The target is a carboxypeptidase regulatory-like domain-containing protein from Gemmataceae, possibly a single domain of it.

Target sequence: MSRRLGFLAVALCALACSSCGSSSGLYPVTGKVLFNGEPAVGATVTFVRKSSADPLKESTPQGVVAENGMFTLSGPGGDGAPAGEFVVLVEWKEGAGAKRGRAPALSAPDRLKKKYLDPNKPLLTATVEAKSNTLAPFELK

Starting nanobody, numbered sequentially along the chain: DVQLVESGGGLVQPGGSLRLSCAASESLSSLDNMAWYRQGPGEQRELVAVILLSSLTLYADSVKGRFTISRDNAKNMVYLLMSNLRPEDTAVYYCNRKLGTPWGQGTQVTVSS

Folding the sequences together gives this model.
């Protein structure tokens, strides 16, 4: 009987640890970006608050898509994003993710033809909850 | 740490134009959200413009349509083109990463009425 209570105590400790992120106001966010089913390697993902009284003071968490298609968000305040509703912007410069390791020129064209770069007509959105977040894949065409 | 040096300020008449420059000591990336701030006499430093990624820009309402932020990562430069200047634009202007430190010396802009 006493050994079964130990497993319940461990489970409760795990739930208590999920509230620790509230002290920073930032919560972990992991996502995935695919283009026509393939990882959009080297693409830059930016989260912009969907609505705000002062959009210039809002954080704009960002991530870079890794070879497996995954990204994690971070910004000047640390890893993660504040809870809320976001527009998700994706820029994928020609040459991004190349084996040479060079960053593409800022003048290089966006492979996505700016389709996912209009914050006023967003094609992608996300909700960040006050917990660890693993978002559904962003399936780009 | 990135070192940032502002230049291009000066004395200008109302309605005039200036281009501010910001030189960065190391390569900037699309993840480095760059910004221009200003601080008027006796005021707190305020954010006036941000550039995200290569070309996505945001502005304070007080400068929309008059100010343009841009960047040239190959030259490690950030710019603020200011047009139709008003006396209330008088301030020391600073560039920085959005919400970042340390601050440079800034560049004085004075719009004489």

All structures and effects on binding described here are computational predictions, with no experimental measurement behind them.

The first design combines L31D in CDR1 with S54R, L56V and L58Y in CDR2, and is predicted to impair binding relative to the starting nanobody. Originally, binder L31 rests against target T44, Q62 and V64, S54 hydrogen-bonds to target E91 and K93, and binder L56 meets target P119. The variant cannot be placed reliably on the target. Replacing a small hydrogen-bonding serine with a long cation could be costly, but no mutation can be singled out.

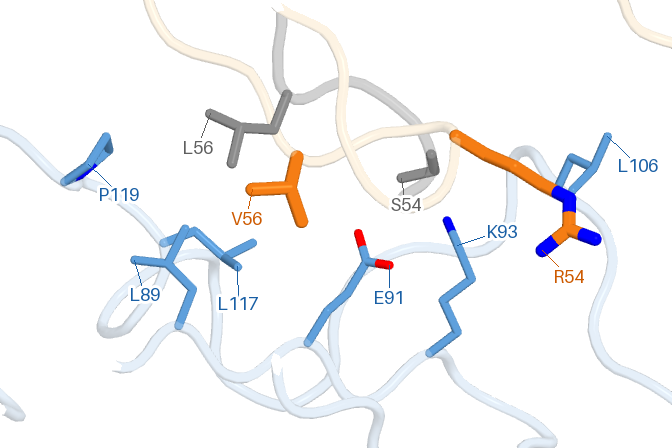
L56V and S54R near target L89, E91, K93, L106 and P119, with old side chains in gray, new ones in orange and target residues in blue. Dashes in these pictures mark polar contacts in a single prediction; the discussion ignores those that don't recur across predictions.

With S30V, L31F, L53I and L58I, predicted binding is reduced. Binder L31 and L53 both lie against target T44 beforehand, with L53 also reaching E91. The mutations add bulk or branching near this strand, and the binding mode becomes uncertain, leaving the cause unresolved. The starting nanobody remains the running best.

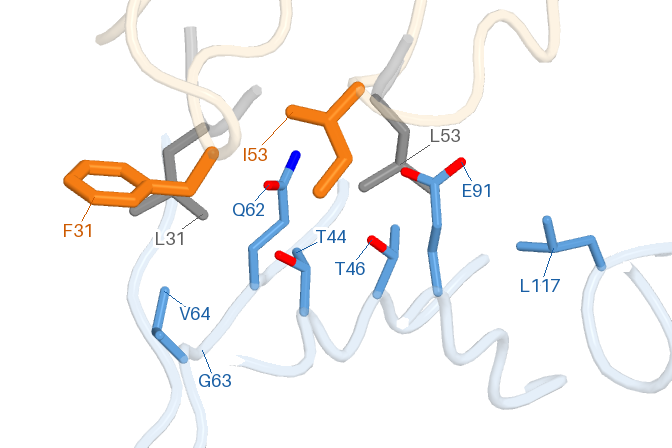
L31F and L53I near target T44, T46, Q62, V64 and E91.

L31G alone leaves predicted binding essentially unchanged. Glycine gives up the leucine's contacts with target T44 and V64 and only grazes Q62, while binder N33 loses its hydrogen bond to target T60. These interactions therefore appear dispensable here, although the mutation is not retained.

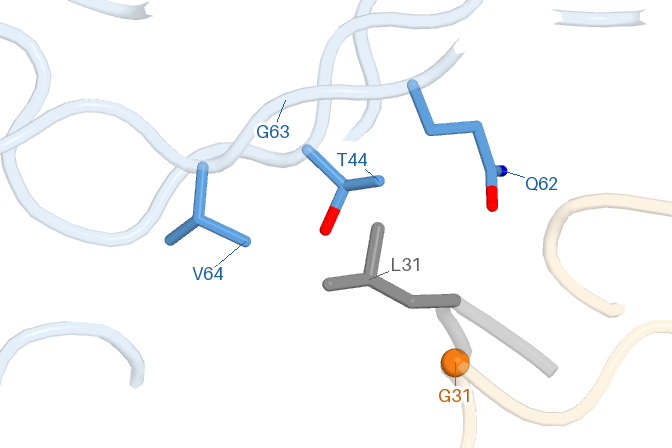
L31G near target T44, Q62 and V64.

The combination of D32H, N33T, L52M and L99G is predicted to improve binding. In CDR1, H32 lightly approaches target Q62, where aspartate had no stable contact, and T33 trades the asparagine's hydrogen bonds to target T60 and Q62 for slight contact. M52 stays against target T60, and G99 in CDR3 loosens the contact with target P76. These changes do not readily explain the gain, but all four mutations enter the running best.

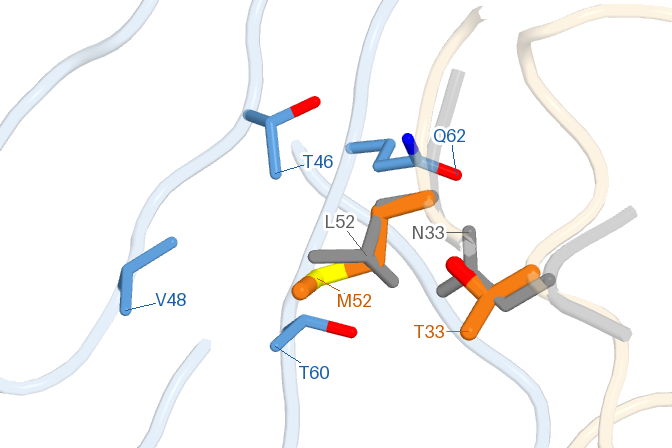
N33T and L52M near target T46, V48, T60 and Q62.

Pairing V50Y with K98R sharply reduces predicted binding. In the running best, binder V50 sits against target L56 in a helix, while K98 hydrogen-bonds to the backbone of target L56 and E58. No dependable arrangement emerges for the variant. A tyrosine may be too large for the valine's space, though this pair alone cannot establish that.

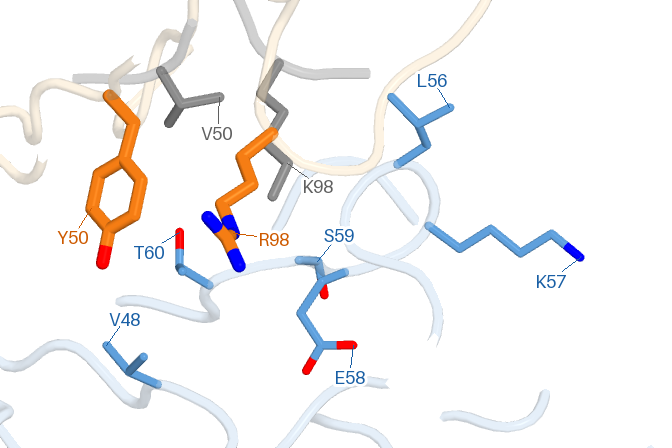
K98R and V50Y near target V48, L56, K57, E58 and T60.

L53V with S54F is predicted to impair binding severely. Binder L53 has been lying across the target's strands at T44, T46, L89 and E91, with S54 hydrogen-bonded to E91. Valine shortens that reach and phenylalanine removes the hydroxyl, either of which might explain why the complex is no longer modelled with confidence.

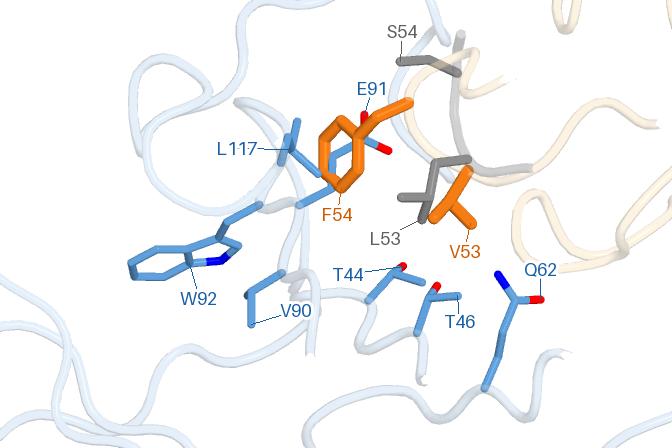
L53V and S54F, with the variant overlaid on the earlier design's pose, near target T44, T46, Q62 and E91.

Predicted binding is improved by L58I and Y59R in CDR2. Binder L58 contacts target L56, whereas I58 engages both P55 and L56, so its branched shape may suit this nonpolar helical surface. Position 59 only skims target L56 with either side chain, and framework R71 loses contact with target L106. The two mutations are carried forward, their separate contributions unknown.

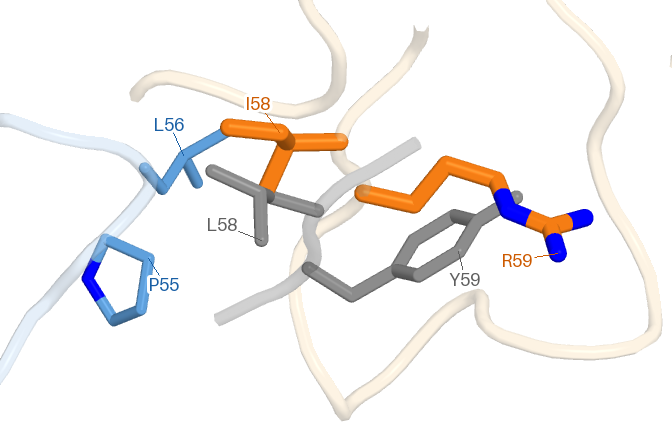
L58I and Y59R near target P55 and L56.

The single mutation L56Y is predicted to improve binding. The binder's leucine touches target T46, L89 and L117; tyrosine keeps L89 and exchanges the others for V48 and P119. Its broad ring plausibly covers this hydrophobic patch, formed by strand residues and a loop proline, more fully. Y56 joins the running best.

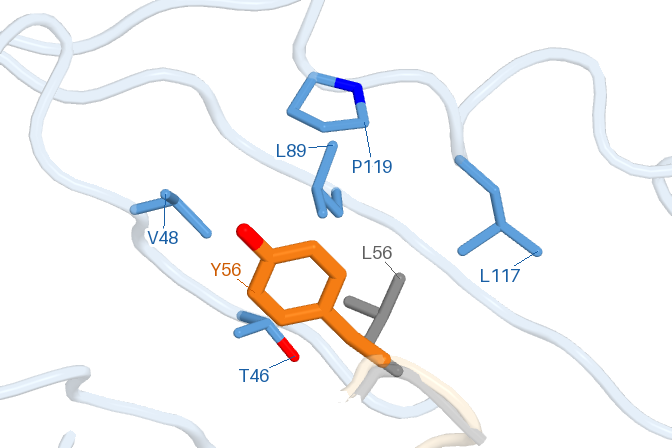
L56Y near target T46, V48, L89, L117 and P119.

When K98R is made on its own, predicted binding is about the same. Arginine preserves the hydrogen bond to the target L56 backbone and the contact with P76, but drops the bond to E58. Either long, basic donor seems adequate, which points toward V50Y as the likelier problem in the earlier pair, albeit on a different background. Lysine stays.

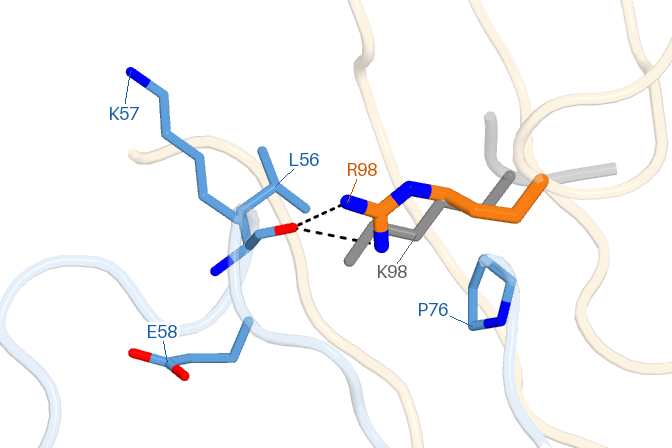
K98R near target L56, K57, E58 and P76.

T33F together with S55K greatly reduces predicted binding. By this stage binder T33 hydrogen-bonds to target Q62, and S55 bonds to target E91 through both backbone and side chain. The variant has no well-defined placement. Phenylalanine cannot replace the threonine hydroxyl, and lysine, despite a charge complementary to glutamate, may be too long to reproduce the serine's geometry.

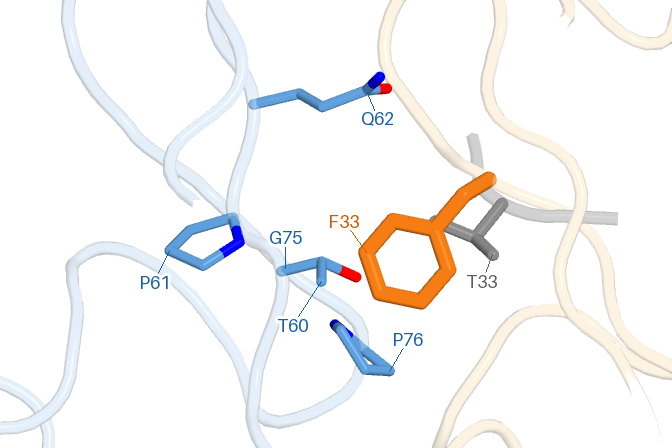
T33F near target T60, P61, Q62, G75 and P76.

The design carrying M52L and R59F is predicted to impair binding substantially. Binder M52 spans target T46, T60 and Q62, whereas leucine retains only T60, and position 59 remains marginal. The nanobody shifts, losing the hydrogen bonds from H32 to target S74 and from T33 and the L53 backbone to target Q62. Flexible methionine may help seat these neighbours, although R59F could also contribute.

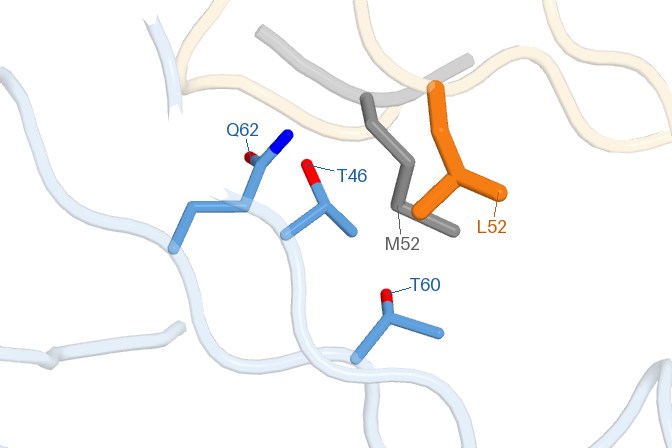
M52L near target T46, T60 and Q62.

S29T in CDR1 is predicted to improve binding. Neither serine nor threonine makes a persistent contact with the target, so the interface offers no direct explanation; an effect on loop conformation is conceivable. The mutation becomes part of the running best.

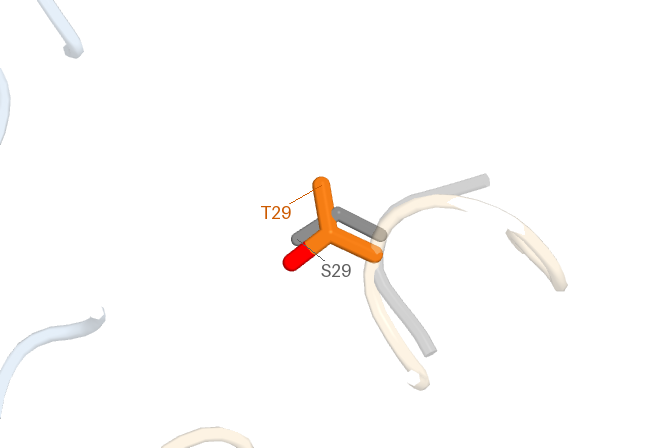
S29T, with no target residue near enough to be drawn.

With Y56D alone, predicted binding is strongly reduced. The binder loses the ring that covers target V48, L89 and P119, and its position on the target becomes uncertain. A short, charged aspartate would cover little of this patch and be costly to bury, consistent with a preference for a large, mostly nonpolar side chain.

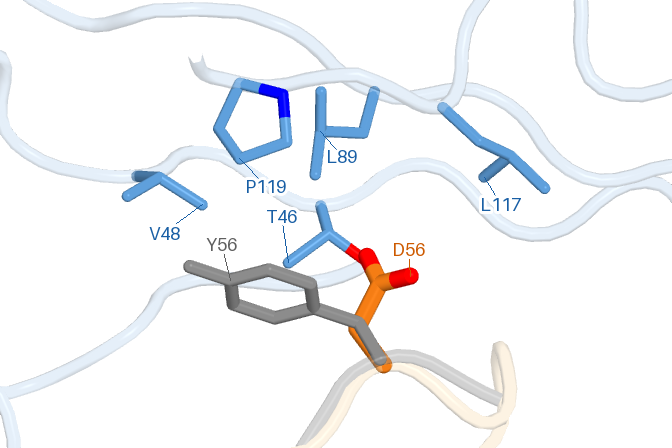
Y56D, with the variant overlaid on the earlier design's pose, near target V48, L89, L117 and P119.

Changing L53T, S54Y, S55T and Y56D together is predicted to impair binding markedly. This CDR2 stretch otherwise ties the binder to target Q62 through L53, to E91 through both serines, and to the hydrophobic patch through Y56. No credible complex is obtained. Since Y56D alone is heavily penalized, little can be inferred about the other mutations.

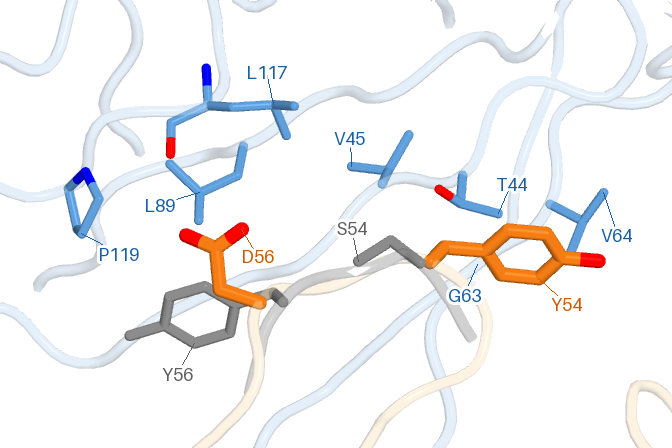
S54Y and Y56D, with the variant overlaid on the earlier design's pose, near target T44, V64, L89 and P119.

For H32N, T33N, Y56L and I58F, predicted binding is greatly reduced. The original residues supply hydrogen bonds to target S74 and Q62, the ring against V48, L89 and P119, and the contact with P55 and L56. The variant's orientation cannot be determined reliably. Y56L undoes an individually favorable mutation and probably accounts for some of the loss.

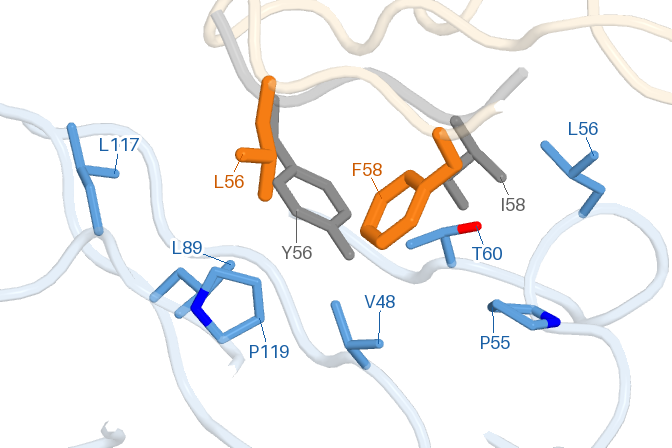
I58F and Y56L near target V48, P55, L56, L89 and P119.

The set S54D, I58Y, R59H and K98P is predicted to impair binding considerably. The nanobody adopts a different orientation, in which D54 lacks the serine's contact with target E91, Y58 only brushes target L56, and H59 has no lasting partner. P98 lies loosely by target T60 and P76, without the lysine's hydrogen bonds. Repulsion between D54 and E91 and proline's inability to donate a hydrogen bond are both plausible causes.

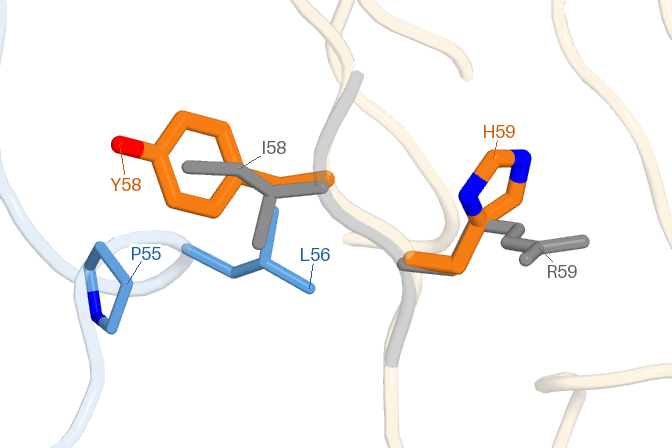
I58Y and R59H, with the old binder overlaid on the new pose, near target P55 and L56.

The best design overall carries S29T, D32H, N33T, L52M, L56Y, L58I, Y59R and L99G. Its interface is confidently modelled, and its predicted binding is far better than that of the starting nanobody.

Final sequence: DVQLVESGGGLVQPGGSLRLSCAASESLTSLHTMAWYRQGPGEQRELVAVIMLSSYTIRADSVKGRFTISRDNAKNMVYLLMSNLRPEDTAVYYCNRKGGTPWGQGTQVTVSS

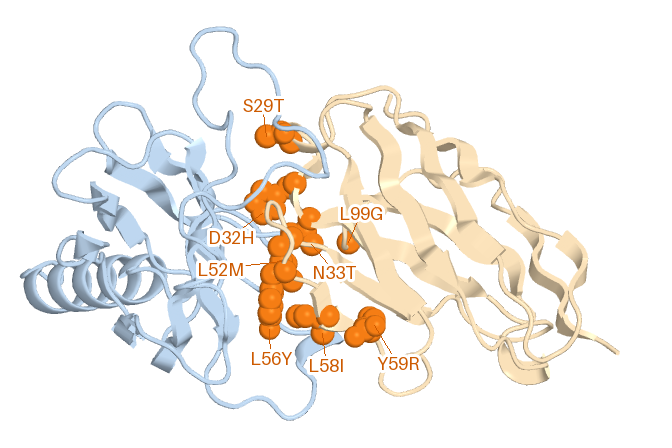
The whole final complex, with the target in pale blue, the binder in pale orange and side chains that differ from the start as orange spheres.

The predictions favor an interface centered on CDR2. The clearest preference is for tyrosine at binder position 56, against target V48, L89 and P119. Aliphatic L47, V50 and I58 surround target L56, while M52 and L53 lie against Q62, with M52 also reaching T60. Small polar S54 and S55 face target E91, H32 and T33 hydrogen-bond to target S74 and Q62, and lysine or arginine at 98 bonds to the target backbone at L56. Threonine is favored at 29 for unclear reasons, and the leucine at 31 appears expendable.

Aspartate at binder position 56 is the clearest choice to avoid. Aromatic residues at 33, 50, 54 or 58, charges at 54 or 55, and proline at 98 also accompany reduced predicted binding, but only in combination with other mutations, so those cautions are less certain.